Q: What surface of the target does this binder cover?

A: A largely hydrophobic patch on the flagellar protein FlbD from Bacillota, formed by a strand edge and a neighbouring helix. The binder is a nanobody. All structures and binding effects here are computed, not measured.

Q: Here are the sequences, each numbered sequentially.

Target: MITVHRLNGEEFLINPHLIEIIEAAPDTTISLVTGRKLIVKTPVPDIIAQIIEYRRLIGNRNFSEYEGTNKV

Starting binder: QVQLVESGGGSVQAGGSLRLSCAASGNVSILLVMGWFRQGPGKEREGVASITRELDHEYYTDSVKGRFTISQDNAKNTIYLQMNSLKPEDTAMYFCAGAKKFHMHAMRPENWDYWGRGTQVTVSS

Structure prediction before any mutation:
């Protein structure tokens, strides 16, 4: 699970398998595979880092390009 | 507005090595990810490798794992592709690309915002 904060500061969790796109515009926007968009105050790099760590811990092959394969 | 310029292409024999460079200029701070794509004769453009600028996280397509290494020098706004153990099937036009958004399916060309003009790599048998 990925931890993010709403604009009002409320913490909530996102299932990273639902995430398609992350961008800043100007607030962080998370686009889900369903077409929904979530606006959060959590910086983009923090979310990307959590996704990378989540993928490492679970070994899920369904996540794509940011799983390192040749680097220790 | 970002400009990407590739260099380092050329011709080598199978088993040889080449190192590609891609220098980014302009508003480079908007880029989250940089990477390499290639297009071989009669083939669609395919992803090769990518790297996250702030996290230094590398990704490789299966066909190049263990042979190619992506790296970056963010002080020079430059990424590199070290290509070792080259095969004739690696023959392609190689393109540098940059993205403003982090896509979970980033190795699809339509998910990238900026492109270089390409540099030719030819591997003879």
């Amino acid at each position: 699970m990925i931890t993010v904060h709403r604009l009002n500061g409320e913490e909530f969790l996102i299932n990273p398998h639902l995430i398609e796109i992350i961008e800043a515009a100007p607030d962080t926007t998370i686009s889900l595979v369903t077409g929904r968009k979530l606006i959060v105050k959590t910086p983009v790099p923090d979310i990307i880092a959590q996704i990378i760590e989540y993928r490492r811990l679970i070994g899920n092959r369904n996540f794509s390009e940011y799983e390192g394969t040749n680097k220790v | 507005q970002v400009q990407l310029v590739e260099s380092g292409g050329g011709s080598v024999q199978a088993g040889g090595s080449l190192r590609l460079s891609c220098a980014a200029s302009g508003n480079v701070s908007i880029l989250l990810v940089m990477g390499w794509f290639r297009q071989g004769p009669g083939k669609e453009r395919e992803g090769v490798a990518s790297i996250t600028r702030e996290l230094d996280h590398e990704y490789y397509t299966d066909s190049v794992k263990g042979r190619f290494t992506i790296s970056q020098d963010n002080a020079k706004n430059t990424i590199y592709l070290q290509m070792n153990s080259l095969k004739p099937e690696d023959t392609a036009m190689y393109f540098c690309a940059g993205a403003k958004k982090f896509h979970m399916h980033a190795m699809r060309p339509e998910n990238w915002d900026y492109w270089g003009r390409g540099t030719q790599v030819t591997v003879s048998s």

Which parts meet?

A: The binder's CDR3 follows the strand, with backbone hydrogen bonds from F102 to target I22 and from M104 to target E20. CDR1 and CDR2 cover the helix.

Q: Is L32Y/L55F bad news for binding?

A: Yes, predicted binding suffers badly. In the parent sequence, CDR1's L32 touches target V44 and CDR2's L55 touches target I48 and A49. Aromatic rings may be too bulky here, but the variant has no reliable binding geometry to show it.

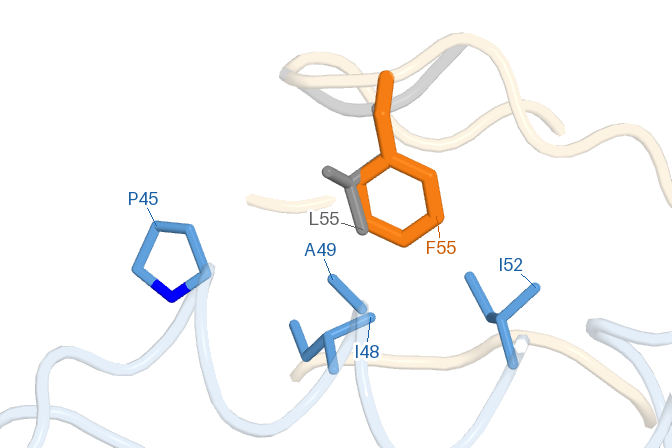
L55F overlaid on the parent's pose near target P45, I48, A49 and I52, with the old side chain gray, the new orange and the target blue. Dashes in these pictures mark polar contacts in a single prediction; the discussion ignores those that don't recur across predictions.

Q: What's the binding outcome of E54A/F102Y/H105N?

A: A predicted improvement, making this the parent sequence. The binder repositions, with A54 still against target P45. Y102 keeps the backbone bond and contacts with target I22 and I48, but loses Y66. N105 gives up a faint touch on target S64 and E65. Removing a charge beside the hydrophobic helix may help, though no mutation can be credited alone.

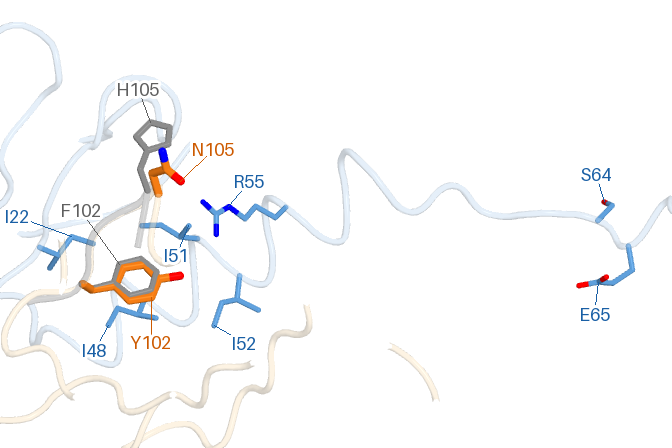
F102Y and H105N with target I22, I48, S64 and E65.

Q: What happens to binding when the binder carries A54W/L55I/K100N?

A: It probably deteriorates sharply, and no dependable complex emerges. A54 and L55 lie against the target helix, while CDR3's K100 only grazes target E23. Added bulk and altered branching could spoil the helix fit.

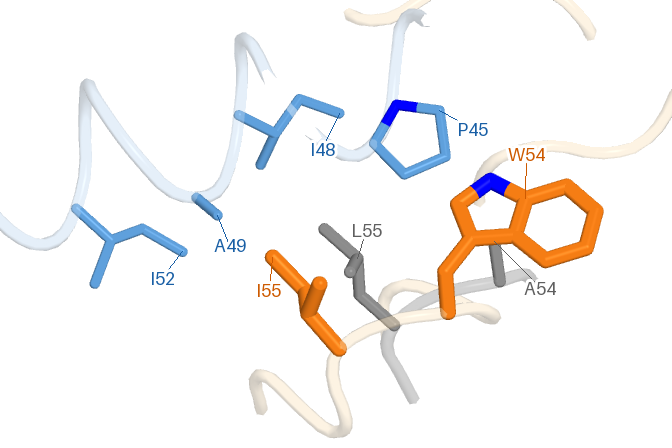
L55I and A54W near target P45, I48 and A49.

Q: Is H103Y bad news?

A: Yes, binding is predicted to suffer. Both rings touch target I21 from CDR3, so the contacts don't explain the loss.

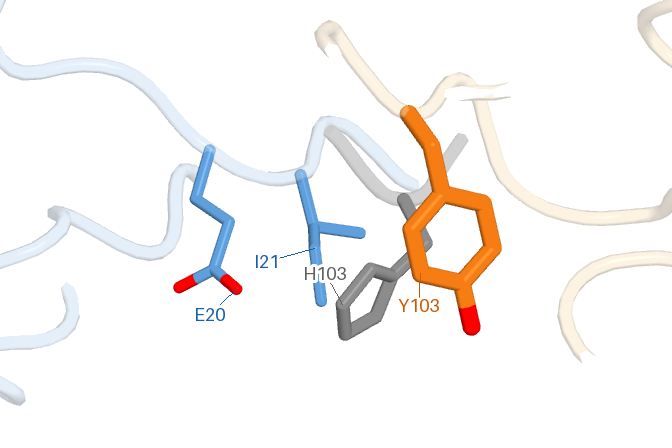
H103Y beside target E20 and I21.

Q: What's the outcome of L55V/H57E/Y102M?

A: A predicted reduction. As the binder moves, V55 keeps target I48 but trades A49 for P45, and L32 gains target E23. E57 meets target I52 as histidine does, putting a charge against a hydrocarbon. M102 retains the backbone bond and target I48 but no longer nestles against I22. Any of these might contribute.

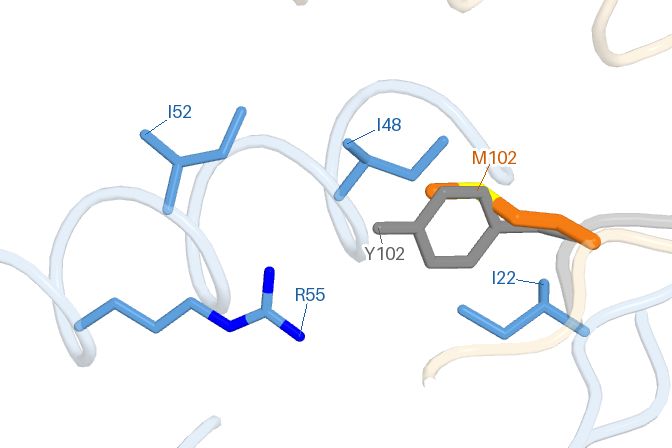
Y102M with target I22, I48, I52 and R55.

Q: What happens with L55H/Y102S?

A: Binding probably falls steeply, with no trustworthy placement. Both parent residues cover target I48, and a polar ring and a small serine presumably shield it poorly.

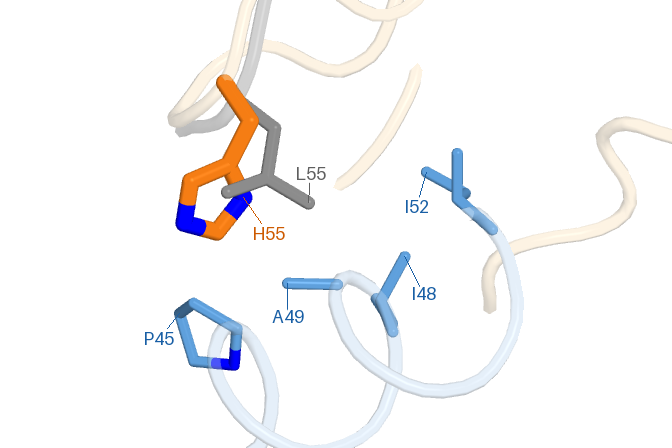
L55H overlaid on the parent's pose near target P45, I48 and A49.

Q: Is M104W bad news?

A: Yes, predicted binding suffers heavily, and the complex becomes uncertain. M104 sits among target I19, E20 and I51, its backbone bonded to target E20 and R55. A flexible methionine likely fits where a broad, rigid tryptophan cannot.

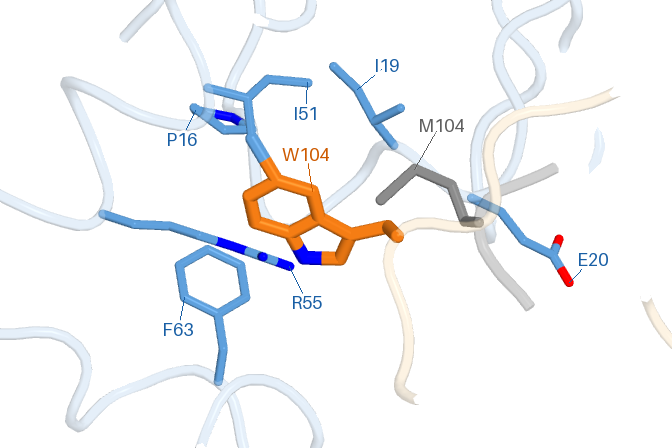
M104W among target I19, E20, I51 and R55.

Q: What's the outcome of L32H/A54Q/Y102D?

A: A large predicted reduction, without a credible arrangement. The parent residues touch target V44, P45, and I22 with I48, respectively. Polar or charged replacements would probably pay for shedding water against these nonpolar partners.

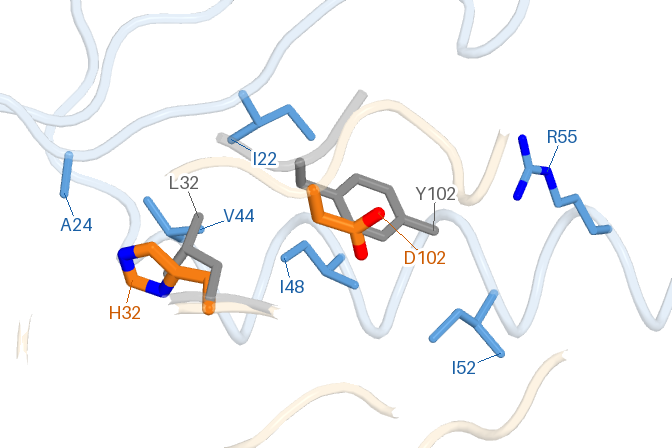
Y102D and L32H overlaid on the parent's pose near target I22, V44 and I48.

Q: What happens when the binder carries T52V?

A: Binding probably improves, and this becomes the parent sequence. CDR2's T52 has no lasting contact, whereas V52 reaches target I48 as the binder resettles. Exchanging a hydroxyl for a methyl keeps the shape and plausibly extends the hydrophobic contact.

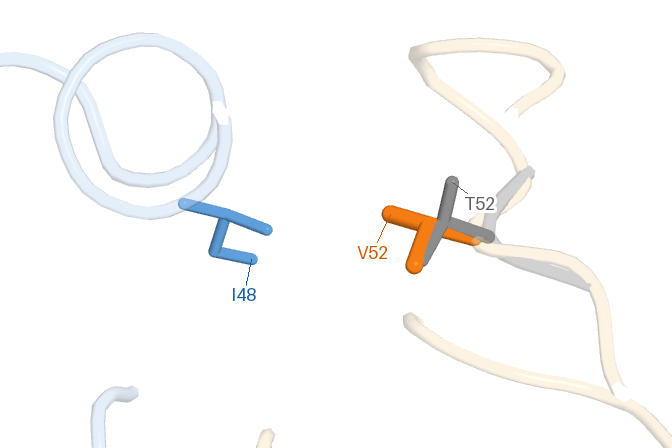
T52V beside target I48.

Q: Is L55Q/Y102P bad news?

A: Yes, predicted binding drops severely, leaving no convincing pose. Glutamine brings polarity where L55 now covers target P45, I48 and A49. Proline lacks both Y102's aromatic ring and a backbone NH, so it could disturb pairing with target I22.

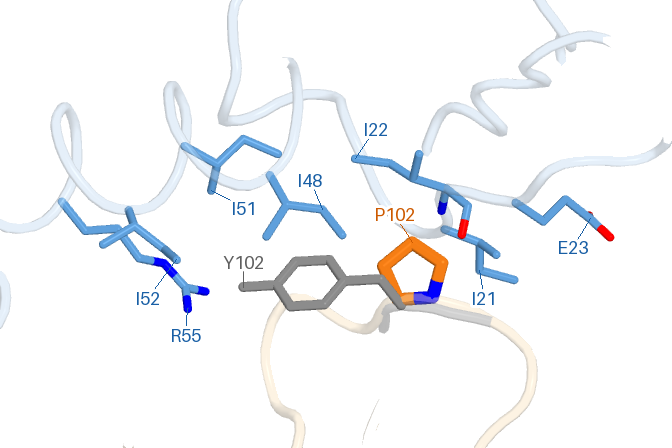
Y102P overlaid on the parent's pose near target I22 and I48.

Q: What's the outcome of L55R?

A: A large predicted reduction. The binder's arginine touches target P45, hydrogen-bonds to its backbone and forms a salt bridge with target D46, but loses leucine's contacts with I48 and A49. Exposed polar bonds apparently cannot replace that hydrophobic cover.

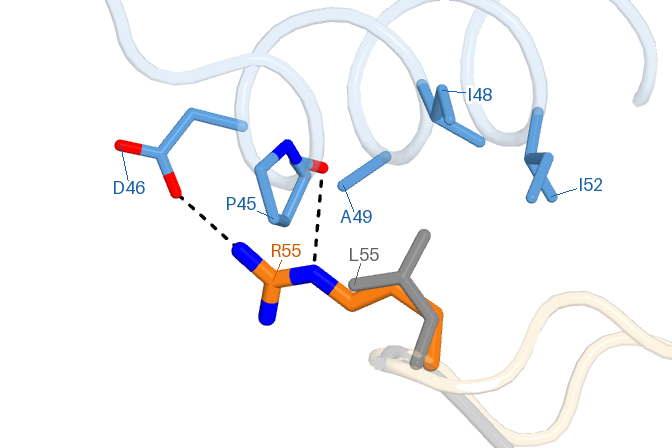
L55R with target P45, D46, I48 and A49.

Q: What happens with E58P/A106N?

A: Binding probably improves, so both mutations join the parent sequence. The binder adjusts its position, but neither CDR2's residue 58 nor CDR3's residue 106 holds a contact before or after. An effect on loop shape is possible, though the contacts offer no explanation.

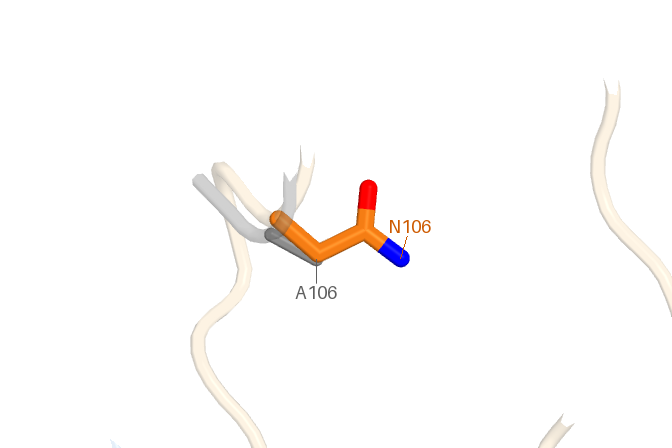
A106N, with the old binder overlaid on the new pose and no target residue near enough to draw.

Q: Is P58T/M104Y bad news?

A: Yes, predicted binding suffers greatly. Residue 58 stays out of contact. In a shifted complex, Y104 keeps the backbone bonds to target E20 and R55 but loses methionine's contacts with I19 and I51. As with tryptophan, a ring seems to fit poorly, although losing the proline may also matter.

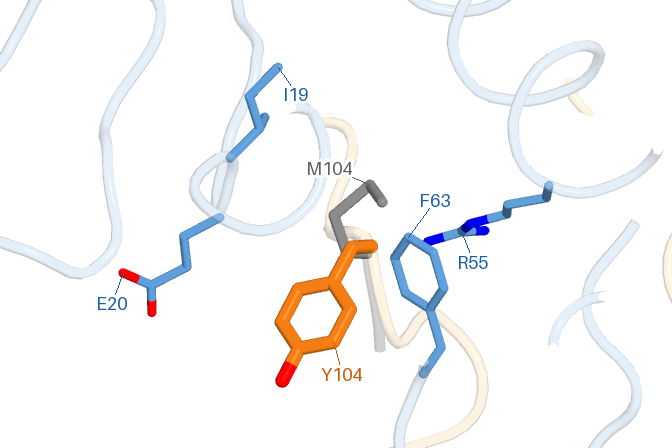
M104Y near target I19, E20 and R55, with the old binder overlaid on the new pose.

Q: What's the outcome of Y102I?

A: A predicted reduction. Isoleucine keeps the backbone bond and target I48 but loses the snug fit against I22. The binder also moves, pulling L32 off target V44 and V52 off target I48. Hydrophobicity alone seems insufficient without the ring's shape.

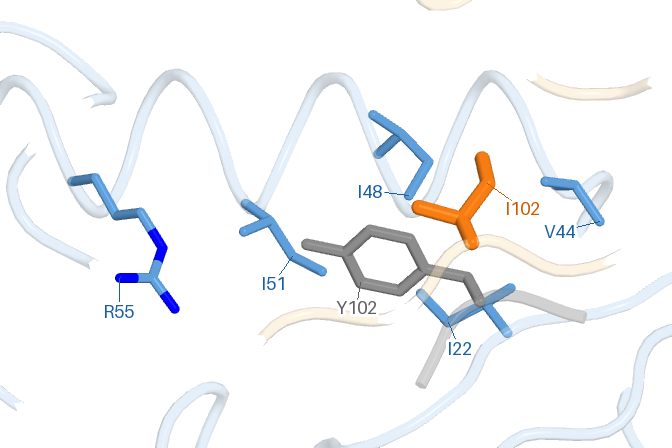
Y102I with target I22, V44 and I48.

Q: What happens with L32V/H57G/K101I?

A: Binding probably deteriorates sharply, with no well-defined complex. Valine shortens the reach toward target V44, glycine removes the side chain covering target I52, and isoleucine replaces a lysine lying along target I21 and E23. Their separate effects are unknown.

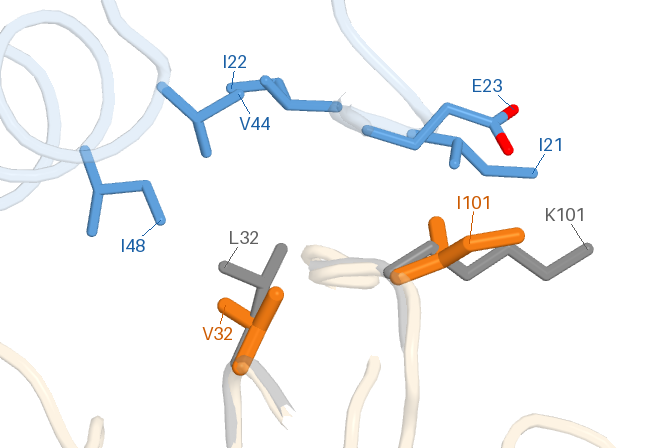
K101I and L32V overlaid on the parent's pose near target I21, E23 and V44.

Q: Is P58R/K101H/Y102P bad news?

A: Yes, predicted binding falls a long way, and the placement is unreliable. P58 has no direct contact to lose, but K101 and Y102 line the target strand from I21 to E23. Proline may again disrupt the pairing.

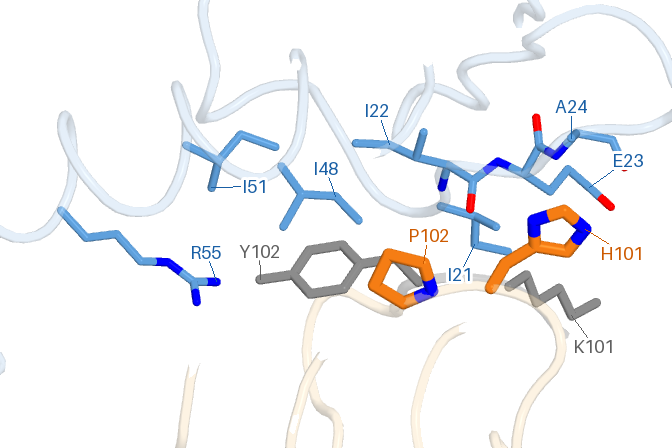
Y102P and K101H overlaid on the parent's pose near target I21, I22 and E23.

Q: What's the outcome of L32D/V52A/P58Y?

A: A large predicted reduction, with no dependable geometry. Aspartate puts a charge where leucine meets target V44, and alanine may fall short of target I48, which valine reaches. Tyrosine replaces a proline that makes no steady contact, so its role is unclear.

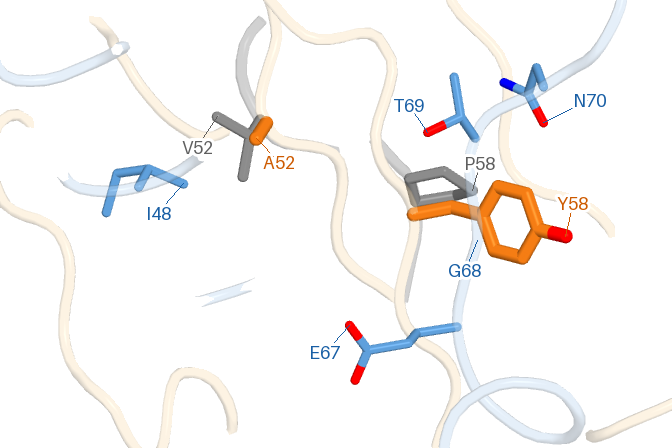
P58Y and V52A with target I48 and residues E67 to N70.

Q: Which design comes out best overall?

A: The one carrying T52V/E54A/E58P/F102Y/H105N/A106N. It is predicted to bind far better than the start, with moderate confidence in its interface.

Final binder: QVQLVESGGGSVQAGGSLRLSCAASGNVSILLVMGWFRQGPGKEREGVASIVRALDHPYYTDSVKGRFTISQDNAKNTIYLQMNSLKPEDTAMYFCAGAKKYHMNNMRPENWDYWGRGTQVTVSS

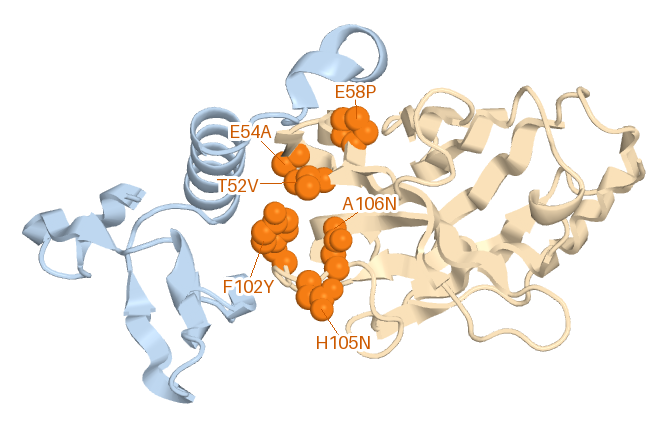
The final complex, with the target pale blue, the binder pale orange and the side chains changed from the start as orange spheres.

Q: What does this target want from a binder?

A: The predictions favor backbone pairing along the strand and well-fitted hydrophobic side chains over the helix. In CDR3, that means an aromatic at binder position 102 spanning target I22 and I48, histidine rather than tyrosine at 103, and a flexible methionine at 104 reaching target I19 and I51. In CDR2, they favor valine at 52 and leucine at 55, both on target I48.

The best design also has binder L32 on target V44, A54 on P45, H57 on I52 and K101 along I21 and E23, though none of these positions is changed alone. P58 and N106 are favored as a pair without touching the target.

The predictions argue against large rings at 104, nonaromatic residues at 102, and trading hydrophobic cover at 55 for charge, even when it brings a salt bridge.